# Refining a minibinder against the major tail protein

A phenylalanine on one strand of the major tail protein offers its ring to a cluster of aromatic side chains from a 75-residue minibinder. Nearby, another target strand presents its backbone for pairing.

Target sequence: MPLAETLPYGLRDVKLKAYTNATTLAGTAIDLPNARTFSFEEAEEFQELRGDDQVVATRGSGPSISWDLEAGGISLEAYQTMNGGTVTSSGTAPAQVKTYKKAATDSRPEFQVEGQAISESGGDFHVILYRCKATDSLSGELADGAFWLTSASGSALPSRVTATVGLLYSFVQNETAAPIT

Starting binder: SSLRERFLSYAKGIFRDYPFFKKDYRLYEKENEDNYYRFAESKRGGTVFVFILNKKKPGRLKFKMMTSEELEKFQ

Modelled complex:
């Protein structure tokens, strides 16, 4: 029935990918469950973009990027991806233990953020911010008996991955929805 | 104003040129004391996109993807 097909499955999926080295992304994305917002701000002289209806070209690697994420249930793996450190799991119910440890020598790594929205017509729209670091803040809270990252913010630099070298971000539209990989 | 018009031209270009937004999203503008907004809100709910331009910081263009629940907290 048309009504059932009109119900949204507008997914606001957000996933992270760690860099395994300076130019290589991990093959598997880390889910950011219950993501509520993903945003970024590009600082560029808007008046310099012409007053006609033309889309603005970037000026080399010039514009600066700041980004924000808000979530209601980030796993420790997502926290590790943004903050570095180690995550271990041990035990069985009801004695399961998941531990995150940050050593003084662990620095905040770089990572990619990709957000996706899906529509009932079957297409999707992706926003990719290629080279992020949590330079400003990471905040967490205890919720439902577990520690969750609630927000993160930082800056982004141009990609060093060959296929996307020099890019700050992309908007991608797929006619047929494809999961974040 | 000239700033508002340039902002809306840019934001409309993005939403107009991606077919994703033509069928399934409601496109609209808002303005408050501090900001111009151009929204793309899913007709069936779930996801909202917005471009934001702060009137006092016209060189800073913000993009946000959020859940429809977050829109209720948004000015």
């Amino acid at each position: 029935m048309p009504l059932a097909e009109t119900l949204p499955y507008g997914l606001r999926d957000v996933k992270l990918k760690a860099y395994t080295n300076a130019t290589t992304l991990a093959g598997t994305a880390i889910d950011l469950p219950n993501a509520r917002t993903f945003s970024f701000e590009e600082a560029e002289e808007f008046q310099e973009l012409r007053g006609d209806d033309q889309v603005v070209a970037t000026r080399g690697s010039g514009p600066s990027i700041s980004w924000d994420l808000e979530a209601g249930g980030i796993s420790l793996e997502a926290y590790q991806t943004m903050n570095g450190g180690t995550v271990t799991s041990s035990g069985t119910a009801p004695a399961q233990v998941k531990t995150y440890k940050k050593a003084a020598t662990d620095s905040r790594p770089e990572f990619q953020v990709e957000g996706q929205a899906i529509s009932e017509s079957g297409g999707d729209f992706h926003v990719i911010l290629y080279r992020c670091k949590a330079t400003d803040s990471l905040s967490g809270e205890l919720a439902d008996g577990a520690f969750w990252l609630t927000s993160a913010s930082g800056s982004a630099l141009p990609s060093r991955v060959t296929a996307t070298v020099g890019l700050l971000y992309s908007f991608v539209q797929n006619e047929t929805a494809a999961p974040i990989t | 104003s000239s700033l508002r018009e340039r902002f809306l031209s840019y934001a409309k270009g993005i939403f107009r040129d991606y077919p994703f937004f033509k069928k399934d999203y409601r496109l609209y503008e808002k303005e408050n004391e501090d900001n111009y907004y151009r929204f793309a809100e899913s007709k069936r709910g779930g996801t909202v996109f917005v471009f934001i331009l702060n009137k006092k910081k016209p060189g800073r263009l913000k993009f946000k993807m959020m859940t429809s629940e977050e829109l209720e907290k948004f000015q």

That phenylalanine is target F125, and it meets binder Y18, F20, F21 and F49. The binder's fourth strand and the loop before it form backbone hydrogen bonds with target R36, F38, F40, E42 and E44, while binder D24 and R44 engage target S119 to S121.

All structures and binding effects here come from computation rather than experiment. Each round makes one or more replacements in the parent, the best design so far, and is judged against it.

## Round 1: F74L

F74L ranks about level with the parent, which stays in place. This loop position near the binder's C-terminus makes no lasting contact with the target as either phenylalanine or leucine.

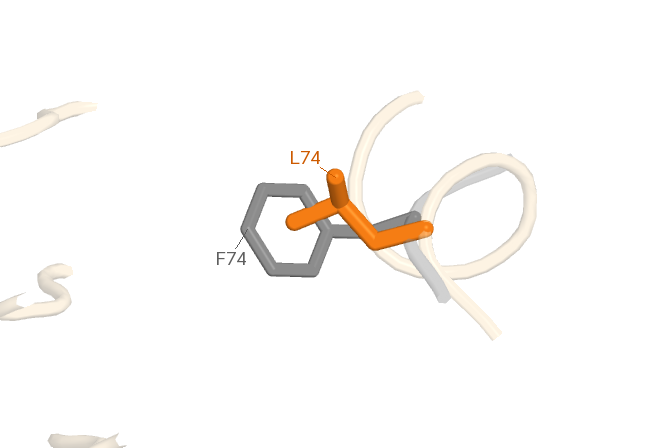
F74L, with the old side chain gray and the new one orange; target residues, blue in close-ups, are too distant to appear here. Each close-up shows one of several predicted models, with close polar atoms joined by dashes; the text follows the consensus of the predictions, so the two can differ.

## Round 2: Y18F

Y18F leaves predicted binding essentially unchanged and is not kept. In this binder loop, tyrosine rests against target F125 and Q173, whereas phenylalanine retains only Q173. Binder F20 also loses target A117, at no evident cost.

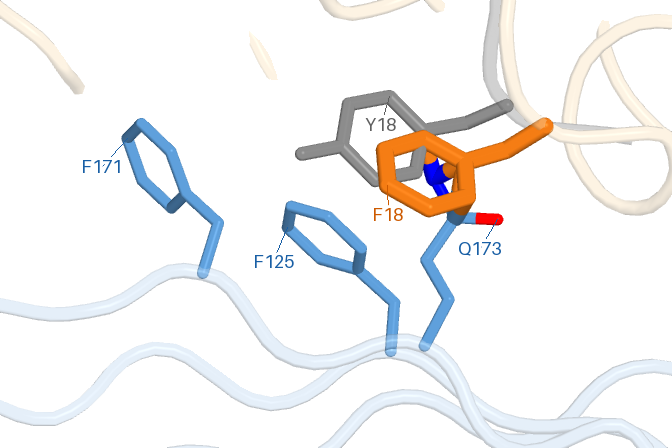
Y18F beside target F125, F171 and Q173.

## Round 3: G59Y

G59Y scores alongside the parent and is set aside. Position 59, in the loop before the binder's fourth strand, bonds to target E44 through backbone atoms, which tyrosine supplies just as glycine does. Neighbouring binder R60 loses its salt bridge to target E41.

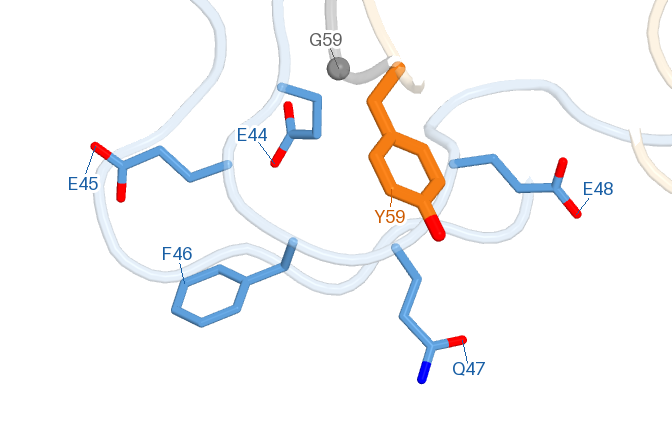
G59Y with target residues E44 to E48.

## Round 4: D24R, G45R and L53A

Together, D24R, G45R and L53A rank far lower than the parent and are dropped. Binder D24 hydrogen-bonds to target S119 and S121; arginine gives up those bonds, still touching S119 but bonding to the backbone of target E175. Binder G45 only grazes target P8, while R45 lies against target I118 and S119. Position 53 has no stable contact in either form.

Binder F20 loses target A117, S119 and G123, although new contacts appear nearby. The long arginines may crowd this region, but the round cannot single out one replacement.

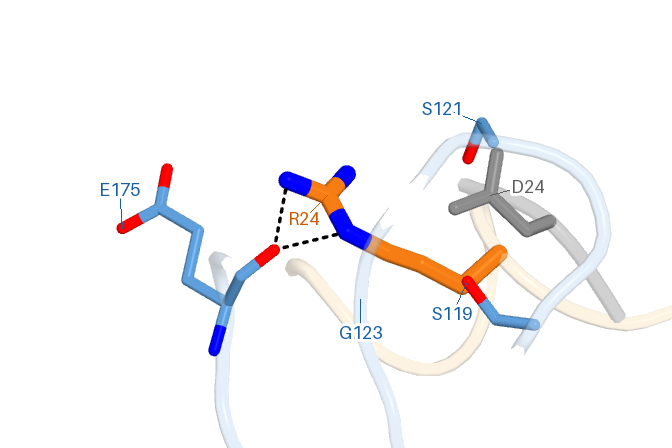
D24R near target S119, S121, G123 and E175, with the old binder laid onto the new pose.

## Round 5: G59D

G59D is predicted to strengthen binding, and this design becomes the parent. The backbone hydrogen bond to target E44 persists and no contact is added, so the contacts do not explain the gain. Simply removing a flexible glycine seems insufficient, since tyrosine made no difference here.

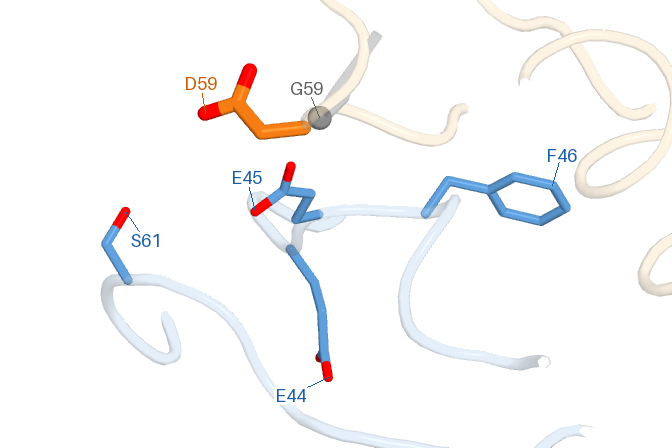
G59D with target E44, E45, F46 and S61.

## Round 6: D24S, R44F and F63M

The predicted effect of D24S, R44F and F63M is strongly negative, so the parent stands. Binder S24 still bonds to target S119 and S121 but lacks aspartate's bond to the S121 backbone. Binder F44 touches target E120 but, being uncharged, cannot keep arginine's salt bridge.

On the binder's fourth strand, M63 retains phenylalanine's target partners, F40, V127 and F171, yet binder Y18 loses target F125 and F171. The cost could be polar, hydrophobic or both.

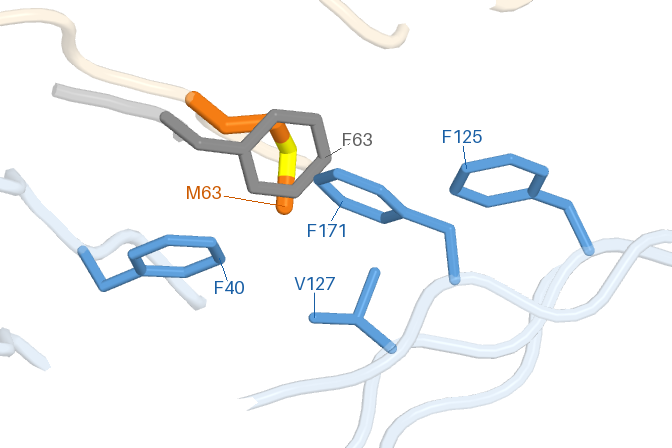
F63M among target F40, F125, V127 and F171.

## Round 7: R44S, G46K and F63L

With R44S, G46K and F63L, the design scores far below the parent and is discarded. Serine trades the salt bridge to target E120 for a hydrogen bond. Binder position 46 goes from brushing target L11 to leaning on target P8. Binder L63 keeps target F40 and F171 but no longer reaches V127. Leucine may underfill this hydrophobic patch, though its effect is not isolated.

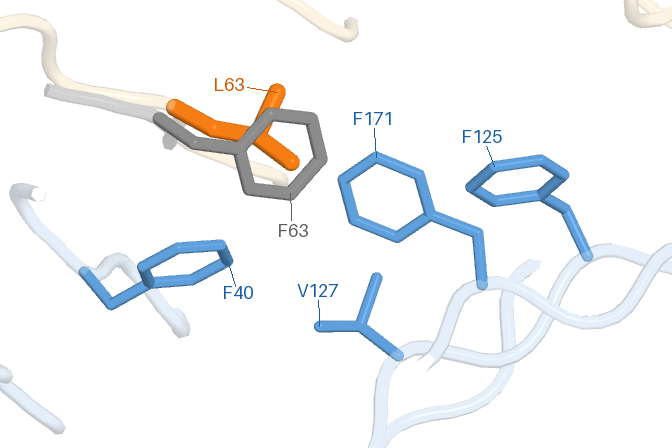
F63L among target F40, F125, V127 and F171.

## Round 8: T67I

The T67I design is expected to be a stronger binder and takes over as parent, with G59D retained. At the end of the binder's fourth strand, isoleucine preserves threonine's backbone bond and packing with target R36 and adds contact with target L11.

Both side chains are beta-branched and suit a strand, but isoleucine is longer and nonpolar, which probably makes it a better neighbour for leucine. Elsewhere, binder K73 gains a salt bridge to target E70, and binder K64 loses target T37.

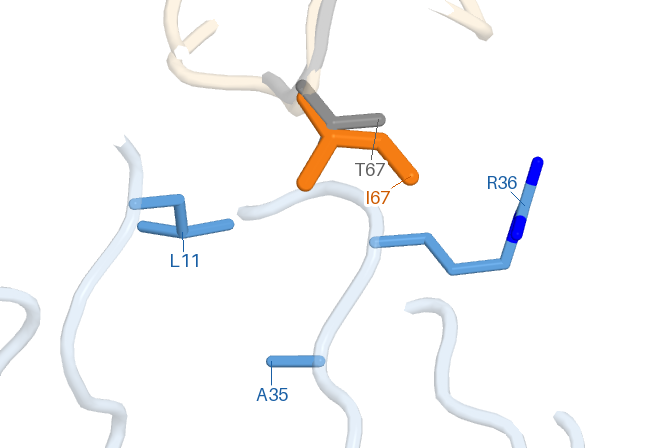
T67I next to target L11, A35 and R36.

## Round 9: E29D

E29D ranks far lower and is rejected. Binder E29, in the first strand, has no persistent contact with the target, yet the variant cannot be placed reliably on the site. The contacts offer no explanation. Aspartate generally suits strands less well than glutamate, so the binder's own fold may suffer.

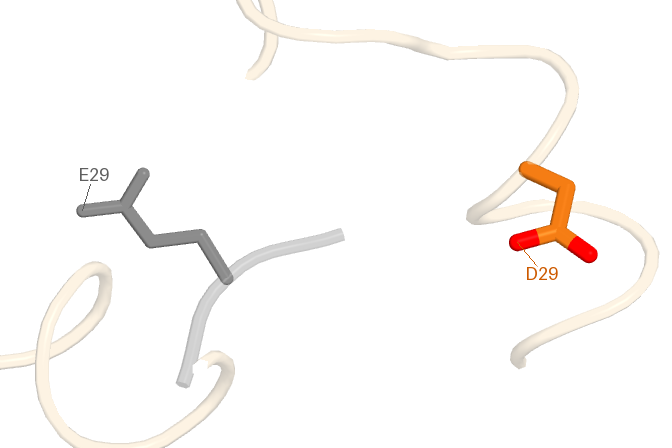
E29D laid onto the parent's pose, with no target residue near enough to draw.

## Round 10: Y18F

On the current parent, Y18F has a neutral predicted effect and is again passed over. Phenylalanine keeps the contacts with target F125, F171 and Q173 but loses tyrosine's hydrogen bond to the F171 backbone. Together with round 2, this suggests the hydroxyl is dispensable.

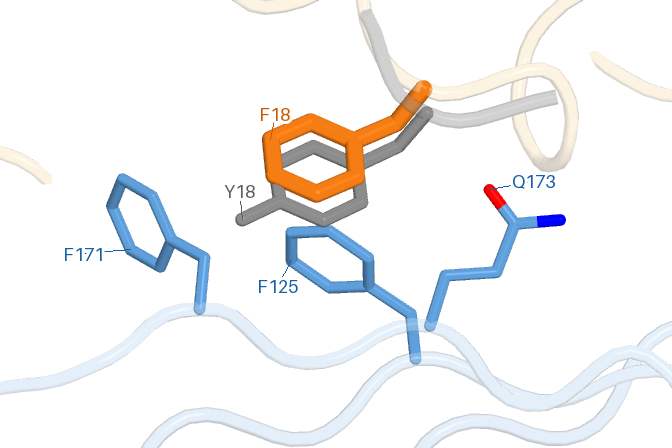
Y18F against target F125, F171 and Q173.

## Round 11: R44K

R44K ranks about the same, leaving the parent unchanged. Lysine in this binder loop still touches target E120, though without the salt bridge, and binder M65 gains packing against target F38. Losing that bridge therefore need not be costly, at least while the positive charge remains.

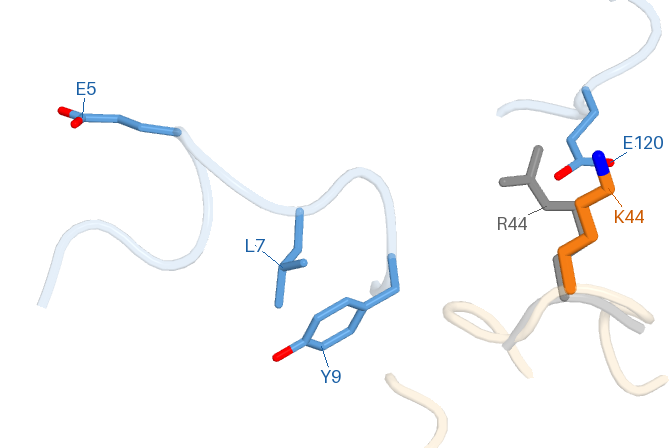
R44K with target E5, L7, Y9 and E120.

## Round 12: R6H, D59Q and M65V

Combining R6H, D59Q and M65V is predicted to weaken binding, and none is adopted. In the binder's first helix, H6 loses arginine's contact with target F46. Binder Q59 merely skims target E42 to E45, without the backbone bond to E44.

Binder V65 keeps target L11 and both bonds to and touches F38, but it misses G115, Q116, A117 and V127, which methionine reaches. Valine is plausibly too short, although any of these losses could contribute.

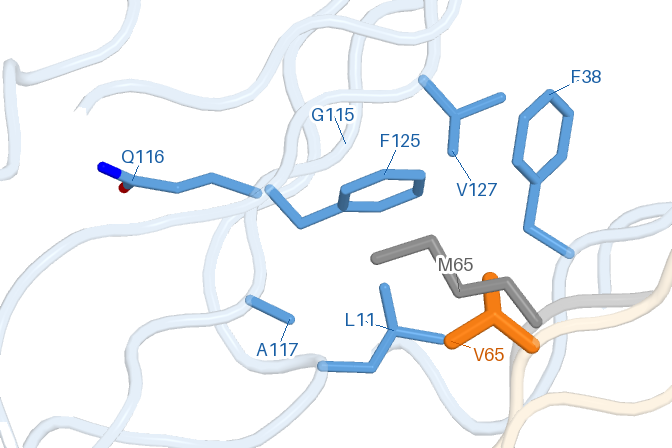
M65V with target L11, F38, G115 to A117, F125 and V127.

## Round 13: D17K, R44K and K73N

D17K, R44K and K73N together score above the parent, and all three are carried forward. Position 17, in the binder's first helix, has no regular target contact before or after. Binder K44 this time keeps the salt bridge to target E120, while N73, in the second helix, gives up lysine's bridge to target E70.

These contacts do not account for the gain. R44K alone was neutral, which points to the other replacements or to the combination.

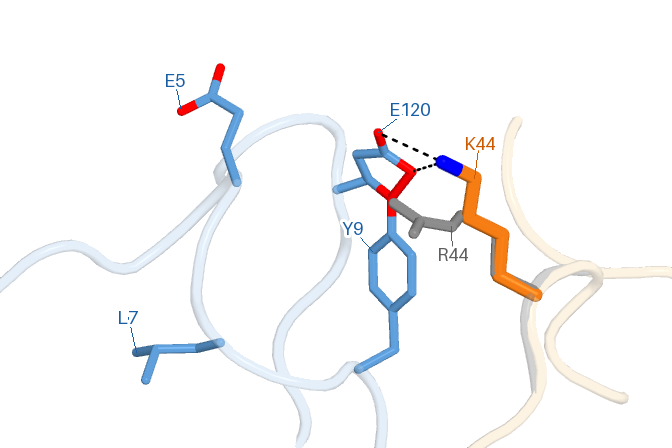
R44K near target E5, L7, Y9 and E120.

## Round 14: Y10K, K44R and L61R

Y10K, K44R and L61R have a large negative predicted effect and are not retained. In the parent, binder Y10 and L61 both lie against target F46, L61 pairs with the backbone of target E42, and K44 bridges to target E120. The variant has no dependable pose to compare. Since earlier parents carried arginine at 44, the charges placed around target F46 are the likelier cause.

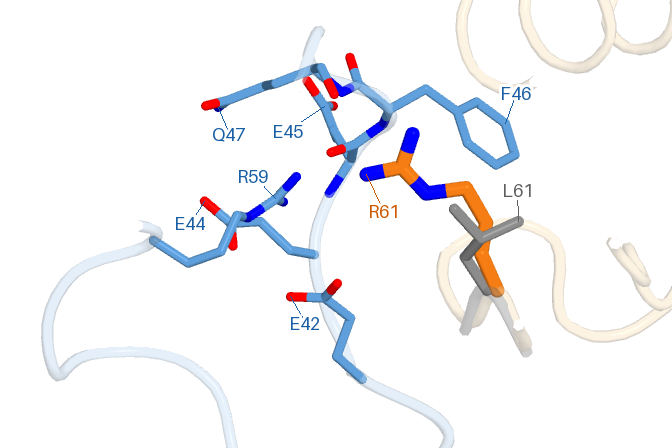
L61R laid onto the parent's pose, near target E42, E44 to Q47 and R59.

## Round 15: Y18H

Y18H is expected to give a weaker binder, so tyrosine stays. Histidine touches target Q173 and N174 and bonds to Q173 through its backbone, but abandons F125 and F171. Binder F20 also loses target Q173, while binder I14 picks up target F125. Because phenylalanine is tolerated here, the smaller, more polar histidine ring is probably a poorer match for these target aromatics.

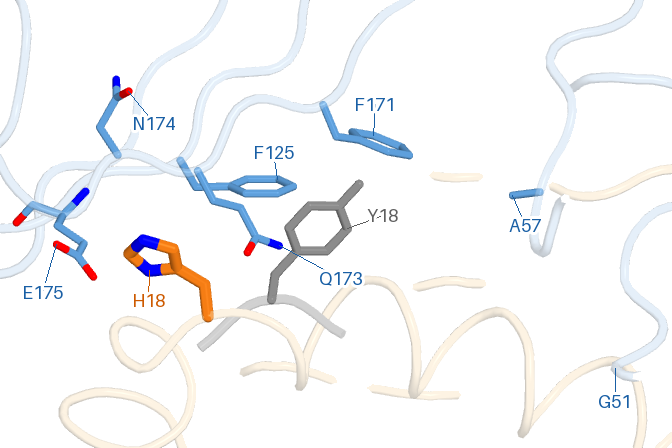
Y18H with target residues including F125, F171, Q173 and N174.

## Round 16: Y10R, F63W and M66F

The design with Y10R, F63W and M66F ranks much lower, and the parent remains. Binder R10 exchanges contact with target F46 for a salt bridge to target E44. Binder W63 holds target F40 and V127 but loses F171, and binder F66 touches target T37 as methionine does.

Binder I14 also loses target F171, and binder F20 loses target A117 and I118. Bulky tryptophan may displace its neighbours, though Y10R could matter as much.

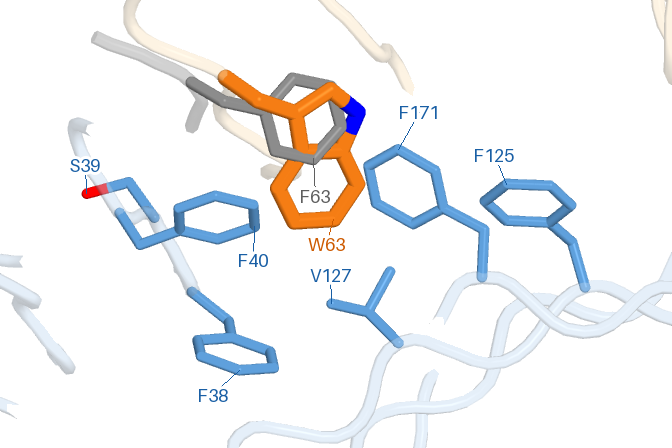
F63W with target F38 to F40, F125, V127 and F171.

## Round 17: Y18L, F63I and M65V

Y18L, F63I and M65V are predicted to weaken binding greatly and are discarded. In the parent, these positions cover a broad surface including target L11, F40, A117, F125, V127 and F171. The variant's placement is too uncertain to read new contacts. Shrinking all three side chains probably leaves that surface poorly filled.

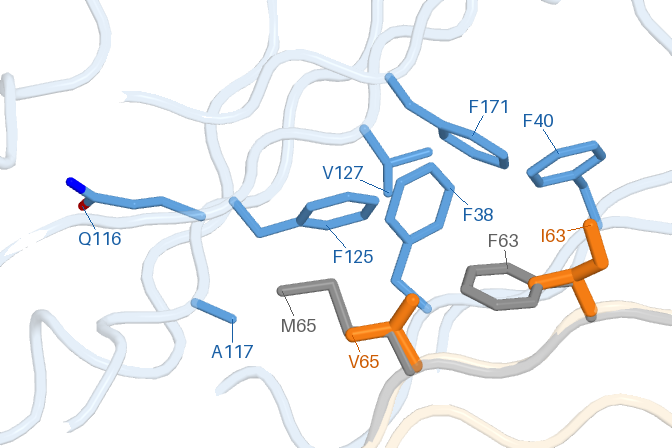
M65V and F63I with target F38, F40, Q116, A117, F125, V127 and F171.

## The resulting design

The best design is the parent from round 13, carrying D17K, R44K, G59D, T67I and K73N. It ranks far higher than the start, and its interface is predicted with confidence.

Final binder: SSLRERFLSYAKGIFRKYPFFKKDYRLYEKENEDNYYRFAESKKGGTVFVFILNKKKPDRLKFKMMISEELENFQ

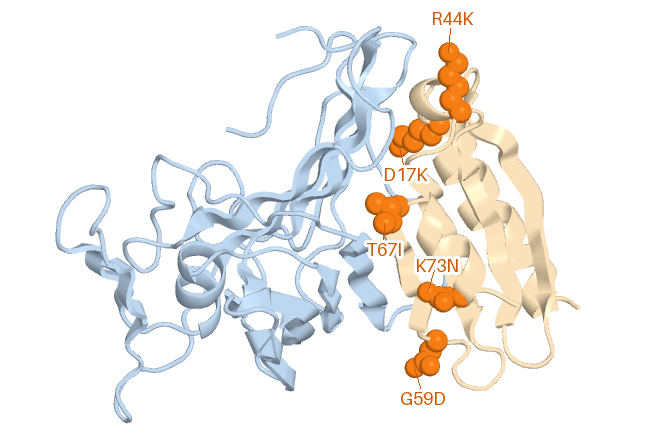
The final complex, with the target pale blue, the binder pale orange and side chains that differ from the start as orange spheres.

## What this target wants from a binder

The predictions favor a binder whose backbone, at positions 59, 61, 63, 65 and 67, pairs along target R36 to E44. On that stretch they favor phenylalanine at 63 against target F40, V127 and F171, a long methionine at 65 reaching target G115 to A117, and nonpolar isoleucine at 67 beside target L11. Aspartate is preferred at 59, for unclear reasons. Only the preferences at 59 and 67 rest on single replacements.

Around target F125, the favored design keeps its aromatic cluster, with either tyrosine or phenylalanine serving at binder position 18. It covers target F46 with binder Y10 and L61, offers binder D24 to target S119 and S121, and faces target E120 with a positive side chain at 44.

The predictions argue against histidine at binder position 18 and aspartate at 29, even though the latter lies outside the interface. Less certainly, because these replacements came in groups, they also disfavor charges at 10 and 61, arginines at 24 and 45, an uncharged residue at 44, smaller or larger side chains at 63, and a short one at 65.